# Designing a minibinder for UDP-2,3-diacylglucosamine diphosphatase

The target is UDP-2,3-diacylglucosamine diphosphatase from Campylobacter.

Target sequence: MKNNLEFLMKNNLEFLMKNNLEFPMKINTDAIFLSDAHENTNKTHFLEFLEALDDGRISMPSQLFLLGDMFDVLVGVGEFASFFARQIKLINKLALKTEIIYFEGNHDFYLKDIFKNVKIVPIQAQPLNLEFAGKSVQIAHGDIFLPPLTQRALALFRKPFLLGILDFFDKLCARKLSKSILRSQMHKKLDFKIDNFKEKIEQRIANFSADIIIEGHWHQGVSFEVKNKFYINLPSFACKRSFFMLEYRDYKIQILKRSLNV

Starting binder sequence: MSAEERRFRIGRFRLRLRSSPSPASPGSRWVEVYINAPSGRRAAAALVSDDDDITVYSPDFRPVSAAEAAAFADVLRYLLRRR

The two are predicted to dock like this:
């Protein structure tokens, strides 16, 4: 019994070693970053961005980092994916030409079965460790290391049981429930300022170990040094229609802004 | 919460199992397994929930085949039950 089990584990390990990969993952110099597009049925700026990549209006990068909340609601349970079939088809097509790394957010999760050939980083694996120009980088959507009650509340809304109940009733009402949820998100203010944002990050920064921290979620569009780390918070793509690149210059990392439509 | 690390040996394989609480999901643990890799290198990662459900991720988060997921999940269950 024990010897047979250990022999099977040796075989499993031999198989797994074929796919052993070097860490940390590297960020390429032409990588593009964007976050919080909050795509909805009435607001399709993310679709426009994907089309611009597909038809060459934006040069195809070697890597595309999507930092989460790219959709107002996209969950790999039930019928939410059907509302965004065009965007999903394009992302799957583009994933054949560029490495797409999609960080799950608090509005878009359980994405593994929705997207083909896309690297899905679940919130539980965030922050993800990467490297750029010899500097350590950590990337997350930004909804981690929160106060305990807030963190538990976010985790509760992800429970498969609750999502299954939602999907069941949604089917009974011809998707009126899921349409109502999407509609409720259409009017949320996405362009807001948090008055003491740097102070909030100073309280959280000890949870990070990298030289450079990149997050979305907060929609602040700012960067600053805090406790010898360079922190970057991307703005909402929905508000600014901006995407970003990293640059190493004069021993410093800089974030370069690019805009869609002029 | 602090990461815990355990070391194992299975035949020629030296394994480091690193386990930490998930910052986003209280009650779940993020587990990384490093095979014959003293630095930086990782063979797979898994999310282990309170009821021992295991979701397997590749180190670079590429889609994982059913065979890879099953092989890693079996190894992880074997290691987690060895105390």
């Amino acid at each position: 019994m024990k010897n047979n089990l250990e022999f099977l584990m040796k075989n499993n390990l031999e198989f797994l070693m074929k796919n052993n990969l070097e860490f940390p993952m590297k960020i390429n110099t032409d990588a593009i970053f964007l976050s919080d597009a909050h795509e909805n049925t009435n607001k399709t700026h993310f679709l426009e961005f994907l089309e611009a990549l597909d038809d060459g209006r934006i040069s195809m990068p070697s890597q595309l980092f999507l930092l989460g909340d790219m959709f107002d609601v996209l969950v790999g349970v039930g019928e939410f994916a059907s509302f965004f079939a065009r965007q999903i088809k394009l992302i799957n097509k583009l994933a054949l030409k560029t490495e797409i790394i999609y960080f799950e957010g608090n509005h878009d999760f359980y994405l593994k079965d929705i997207f083909k050939n896309v690297k899905i980083v679940p919130i539980q694996a965030q922050p993800l460790n990467l490297e750029f120009a010899g500097k350590s980088v950590q990337i997350a959507h930004g909804d981690i290391f929160l106060p305990p009650l807030t963190q538990r509340a976010l985790a509760l809304f992800r429970k498969p049981f609750l999502l299954g109940i939602l999907d069941f009733f949604d089917k009974l009402c011809a998707r009126k429930l899921s349409k109502s949820i999407l509609r409720s998100q259409m009017h949320k203010k996405l362009d807001f300022k948090i008055d003491n944002f740097k102070e909030k990050i100073e309280q959280r920064i000890a949870n990070f170990s990298a030289d450079i921290i990149i997050e979305g979620h907060w929609h602040q569009g700012v960067s600053f040094e805090v406790k010898n780390k360079f922190y970057i918070n991307l703005p909402s793509f929905a508000c600014k229609r901006s995407f970003f690149m990293l640059e190493y210059r004069d021993y410093k990392i800089q974030i370069l802004k690019r805009s869609l439509n002029v | 919460m602090s990461a815990e690390e355990r070391r194992f040996r299975i035949g020629r394989f030296r394994l480091r199992l690193r386990s930490s609480p998930s910052p986003a999901s209280p009650g779940s643990r993020w587990v990384e397994v490093y095979i014959n890799a003293p630095s930086g290198r990782r063979a797979a990662a898994a999310l282990v929930s309170d009821d021992d459900d295991i979701t397997v991720y590749s180190p670079d988060f590429r889609p994982v085949s059913a065979a890879e997921a099953a092989a890693f999940a079996d190894v992880l269950r074997y290691l987690l039950r060895r105390r």

Every structure here is computed, and every outcome comes from comparing predicted interfaces rather than from measurement.

## The binder's loops and first strand

Binder Arg12, in a loop, forms a salt bridge with target Glu14. Is the R12E variant predicted to bind worse than the parent sequence? Yes, far worse. The binder can no longer be placed reliably on the target, probably because an attractive pair becomes two repelling negative charges.

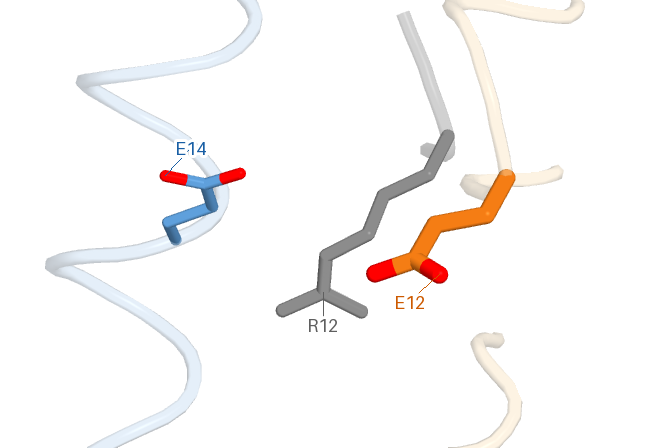
R12E beside target Glu14, with the old side chain gray, the new one orange and the target blue. Throughout, dashed lines are the polar contacts of just the one model drawn; the text follows the consensus of the predictions, so the two can differ.

Binder Phe61 reaches from a loop into a hydrophobic patch of target Ile120, Val121, Pro122, Ala125 and Leu128. Is F61L harmful or helpful? Very harmful, the prediction suggests. No dependable binding arrangement emerges. Leucine is hydrophobic too, but may be too small to cover the patch as the ring does.

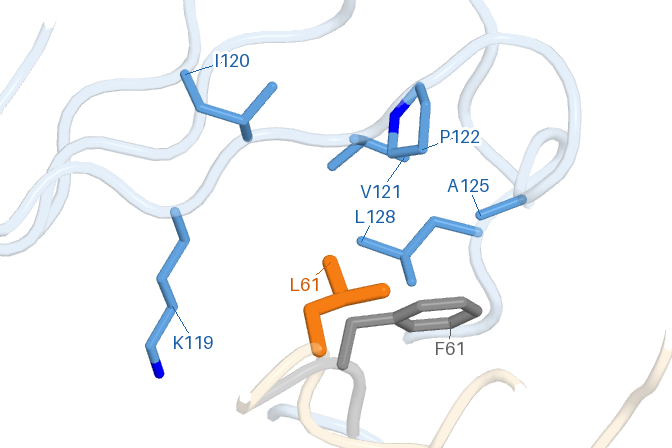
F61L among target Lys119, Ile120, Val121, Pro122, Ala125 and Leu128.

Binder loop residue Asp60 makes a salt bridge with target Lys119, and Ala67 in the binder's helix rests on target Phe15. Would D60R/A67T disrupt binding? Yes, severely in the model, which leaves the binder's position uncertain. Arginine may repel the lysine, or threonine may crowd the ring; this trial cannot separate the two.

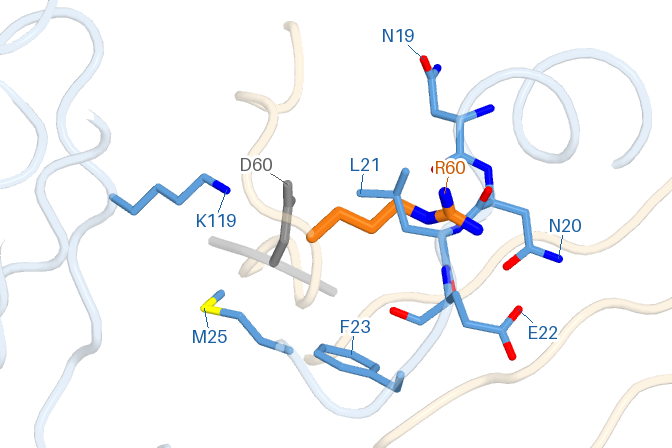
D60R, with the variant overlaid on the parent's pose, near target residues including Leu21 and Lys119.

F61P puts proline in place of the binder's ring on the patch around target Pro122. Is this variant expected to bind worse than the parent sequence? Yes, much worse, and its contacts cannot be assigned with confidence. Proline likely leaves much of the patch uncovered and may also distort the loop.

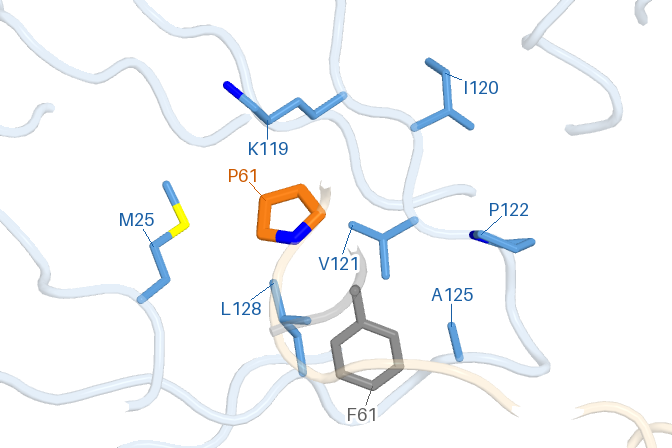
F61P with nearby target residues, including Ile120, Val121, Pro122 and Leu128.

Ile10, on the binder's first strand, lies against target Met9, Lys10 and Leu13, while Arg41, on its fourth, grazes the target loop from Asn20 to Phe23. Is I10L/R41Q harmful or helpful? Harmful, according to the prediction. The complex becomes uncertain. Leucine's different branching or the lost positive charge could be responsible.

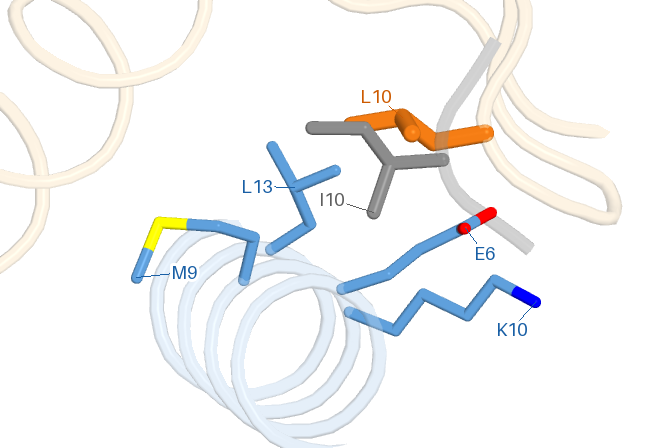
I10L beside target Glu6, Met9, Lys10 and Leu13.

## The binder's fourth strand and helix

Leu47, on the binder's fourth strand, leans on target Gln124. Would L47G disrupt binding? No, it is predicted to enhance binding, and this variant becomes the parent sequence.

Glycine makes no consistent contact, but binder Val48 now meets target Gln124, and binder Arg41 and Ala43 reach target Met17. Binder Ile10 loses target Lys10, and binder Ser25 loses its hydrogen bond to target Gln124. Removing a bulky side chain may let the strand settle more comfortably.

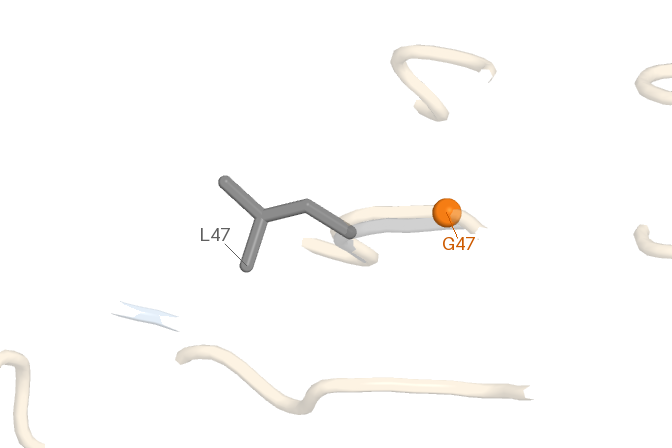
L47G, with the old binder overlaid on the new pose and no target residue close enough to draw.

Binder Arg41 now makes a salt bridge with target Glu14 besides touching Met17, and Phe72 in the binder's helix sits against target Leu16. Is the R41I/F72L variant worse at binding than the parent sequence? No, it is predicted to be better, and both changes join L47G in the parent sequence.

Binder Ile41 has no stable partner, while Leu72 keeps the contact with target Leu16. Binder Ile10, Arg42 and Ala43 gain target Lys10, Asn20 and Phe23, respectively; binder Ile35 loses target Leu13, and Ala43 leaves target Met17. Smaller side chains may allow a better fit, though neither change can be credited alone.

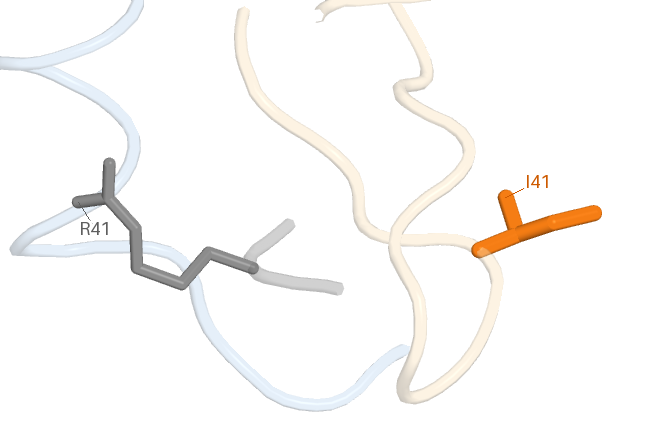
R41I, with the old binder overlaid on the new pose and no target residue near enough to show.

Ala43, on the binder's fourth strand, touches target Phe23. Is A43G harmful or helpful? Strongly harmful, as modelled. Glycine only brushes the ring, and gains elsewhere, including binder Glu68 against target Phe15, do not compensate. Alanine's methyl group probably supplies useful packing, and glycine may also loosen the strand.

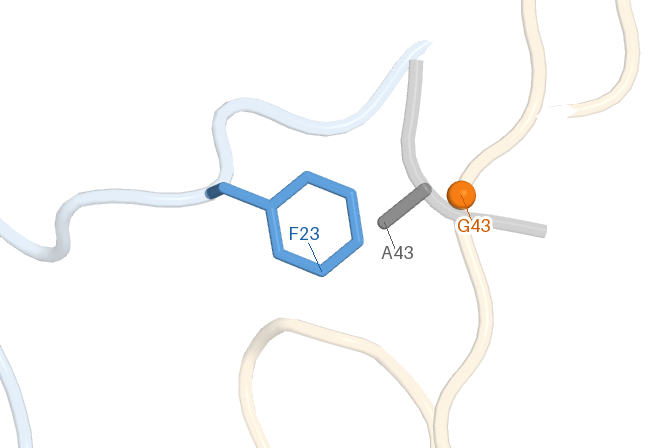
A43G beside target Phe23.

Asp74, in the binder's helix, lies against target Met9. Would D74E disrupt binding? Yes, predicted binding falls sharply. Glutamate keeps that contact and adds a hydrogen bond to target Asn12. However, binder Asp60 loses target Leu21 and its salt bridge to target Lys119, and binder Arg42 loses target Asn20. The longer side chain may shift the binder at the expense of distant contacts.

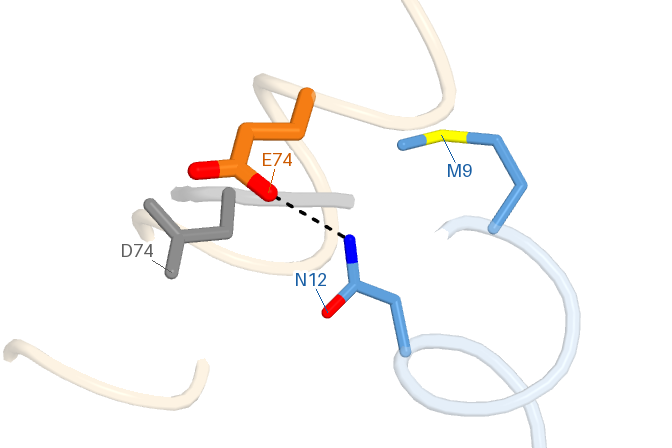
D74E beside target Met9 and Asn12.

## The rim of the interface

Thr55, on the binder's fifth strand, just reaches target Lys112, and binder loop residue Arg62 skims target Asn19 and Lys119. Is the T55D/R62Y variant predicted to bind worse than the parent sequence? Yes, far worse. The model finds no convincing placement, a result that such light original contacts do not explain.

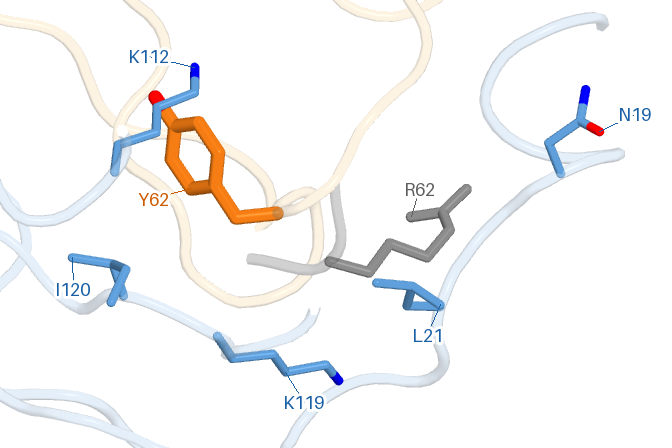
R62Y near target Asn19, Leu21, Lys112, Lys119 and Ile120.

Pro26, in a binder loop, lightly touches target Arg152 and Ala155. Is P26R harmful or helpful? Very harmful, by the prediction, with no trustworthy complex to inspect. Arginine may be repelled by target Arg152, and the loop may need proline's rigidity.

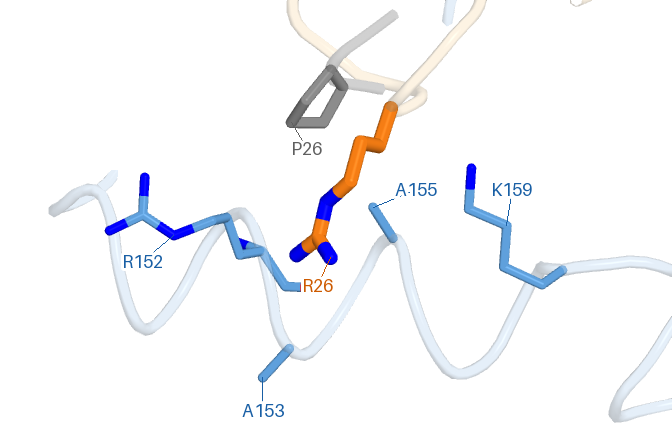
P26R, with the variant overlaid on the parent's pose, near target Arg152, Ala153, Ala155 and Lys159.

Binder Arg12 still pairs with target Glu14, while binder loop residue Ser28 grazes target Gln124. Would R12F/S28F disrupt binding? Yes, modelled binding is badly disrupted. Binder Phe28 settles against target Gln124, but Phe12 finds no lasting partner. Binder Val48 loses target Gln124, and binder Val56 and Tyr57 lose target Lys112. The missing salt bridge is a plausible cause, consistent with R12E, although S28F may contribute.

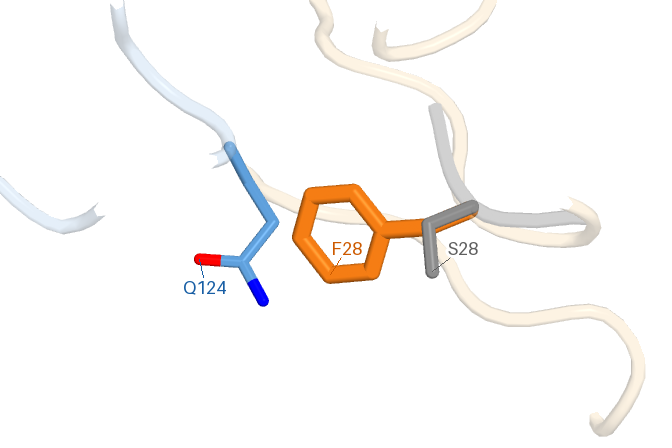
S28F beside target Gln124.

## The target's hydrophobic patch and N-terminal helix

Tyr34, on the binder's third strand, has no regular target contact, whereas binder Phe61 covers the hydrophobic patch and target Lys119. Is the Y34L/F61I variant expected to bind worse than the parent sequence? Yes, much worse, and its placement is unreliable. Loss of the ring at position 61 is the likely reason, given F61L and F61P, though Y34L could also disturb the fold.

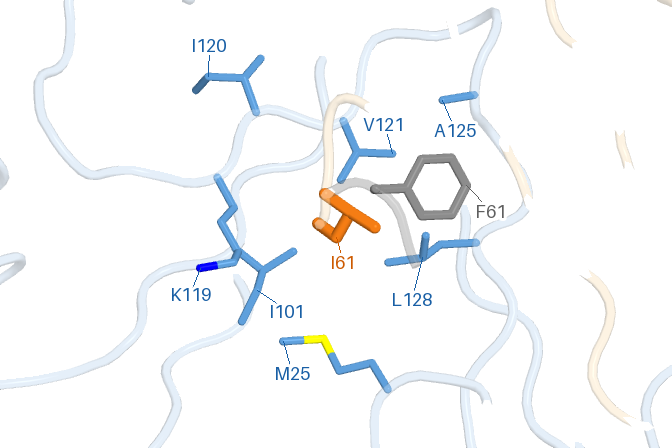
F61I among target residues including Ile120, Val121, Ala125 and Leu128.

D74R reverses the charge of the binder helix residue resting on target Met9. Is it harmful or helpful? Strongly harmful, the model suggests. Arginine trades that contact for a hydrogen bond to target Asn12, and binder Val48 loses target Gln124. Since glutamate also fares poorly here, length may matter more than charge.

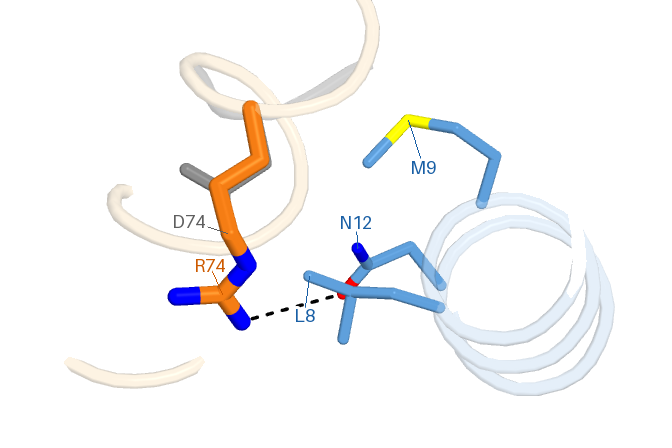
D74R beside target Leu8, Met9 and Asn12.

Binder loop residue Gly11 brushes target Glu6 and Lys10, and Tyr57, on the binder's fifth strand, lies against target Lys112 and Pro122. Would G11S/Y57I disrupt binding? Yes, greatly in the prediction, which settles on no clear arrangement. Isoleucine may not replace the ring's broad surface, or the loop may need a backbone shape that suits glycine.

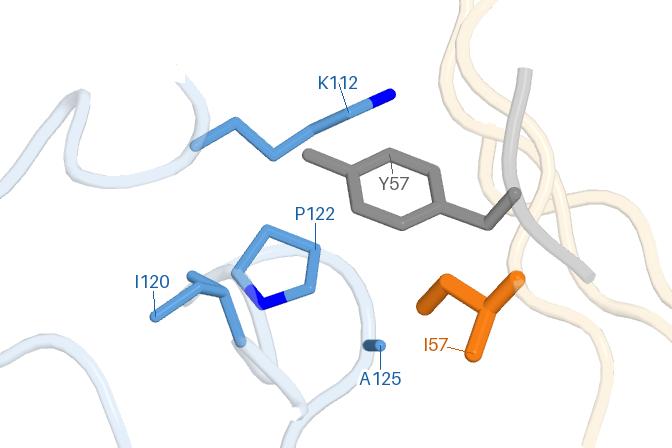
Y57I, with the variant overlaid on the parent's pose, near target Lys112, Ile120, Pro122 and Ala125.

## The whole interface

The best design carries R41I/L47G/F72L. It is predicted to bind far better than the starting binder, with a confidently modelled interface.

Final binder sequence: MSAEERRFRIGRFRLRLRSSPSPASPGSRWVEVYINAPSGIRAAAAGVSDDDDITVYSPDFRPVSAAEAAALADVLRYLLRRR

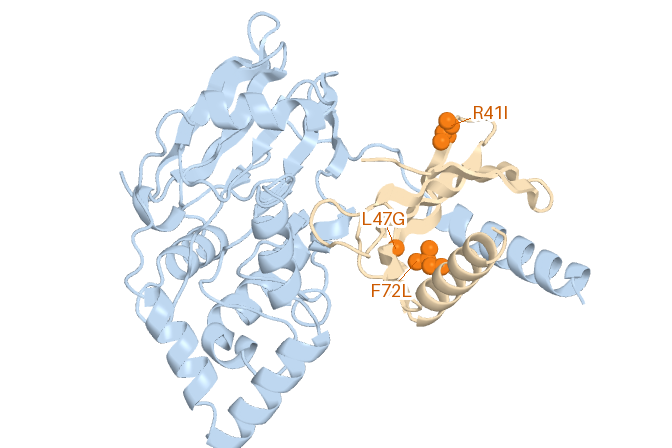
The final complex, with the target pale blue, the binder pale orange and side chains that differ from the start as orange spheres.

The predictions favor a binder that covers both the target's N-terminal helix and its hydrophobic patch around Pro122. On the patch, they prefer phenylalanine at binder position 61, supported by binder Tyr57 and by Asp60 pairing with target Lys119. Along the target helix, binder Ile10, Phe13, Leu15, Ala71, Leu72, Val75 and Tyr78 supply hydrophobic packing, though none is tested alone. Single changes support a positive side chain at binder position 12 opposite target Glu14, proline at 26, alanine at 43, glycine at 47 and a short aspartate at 74.

The predictions argue against removing the binder's ring at 61, placing like charges opposite each other, trimming position 43 or lengthening position 74. They also caution against judging a change by one new hydrogen bond, which can come with losses elsewhere in the interface.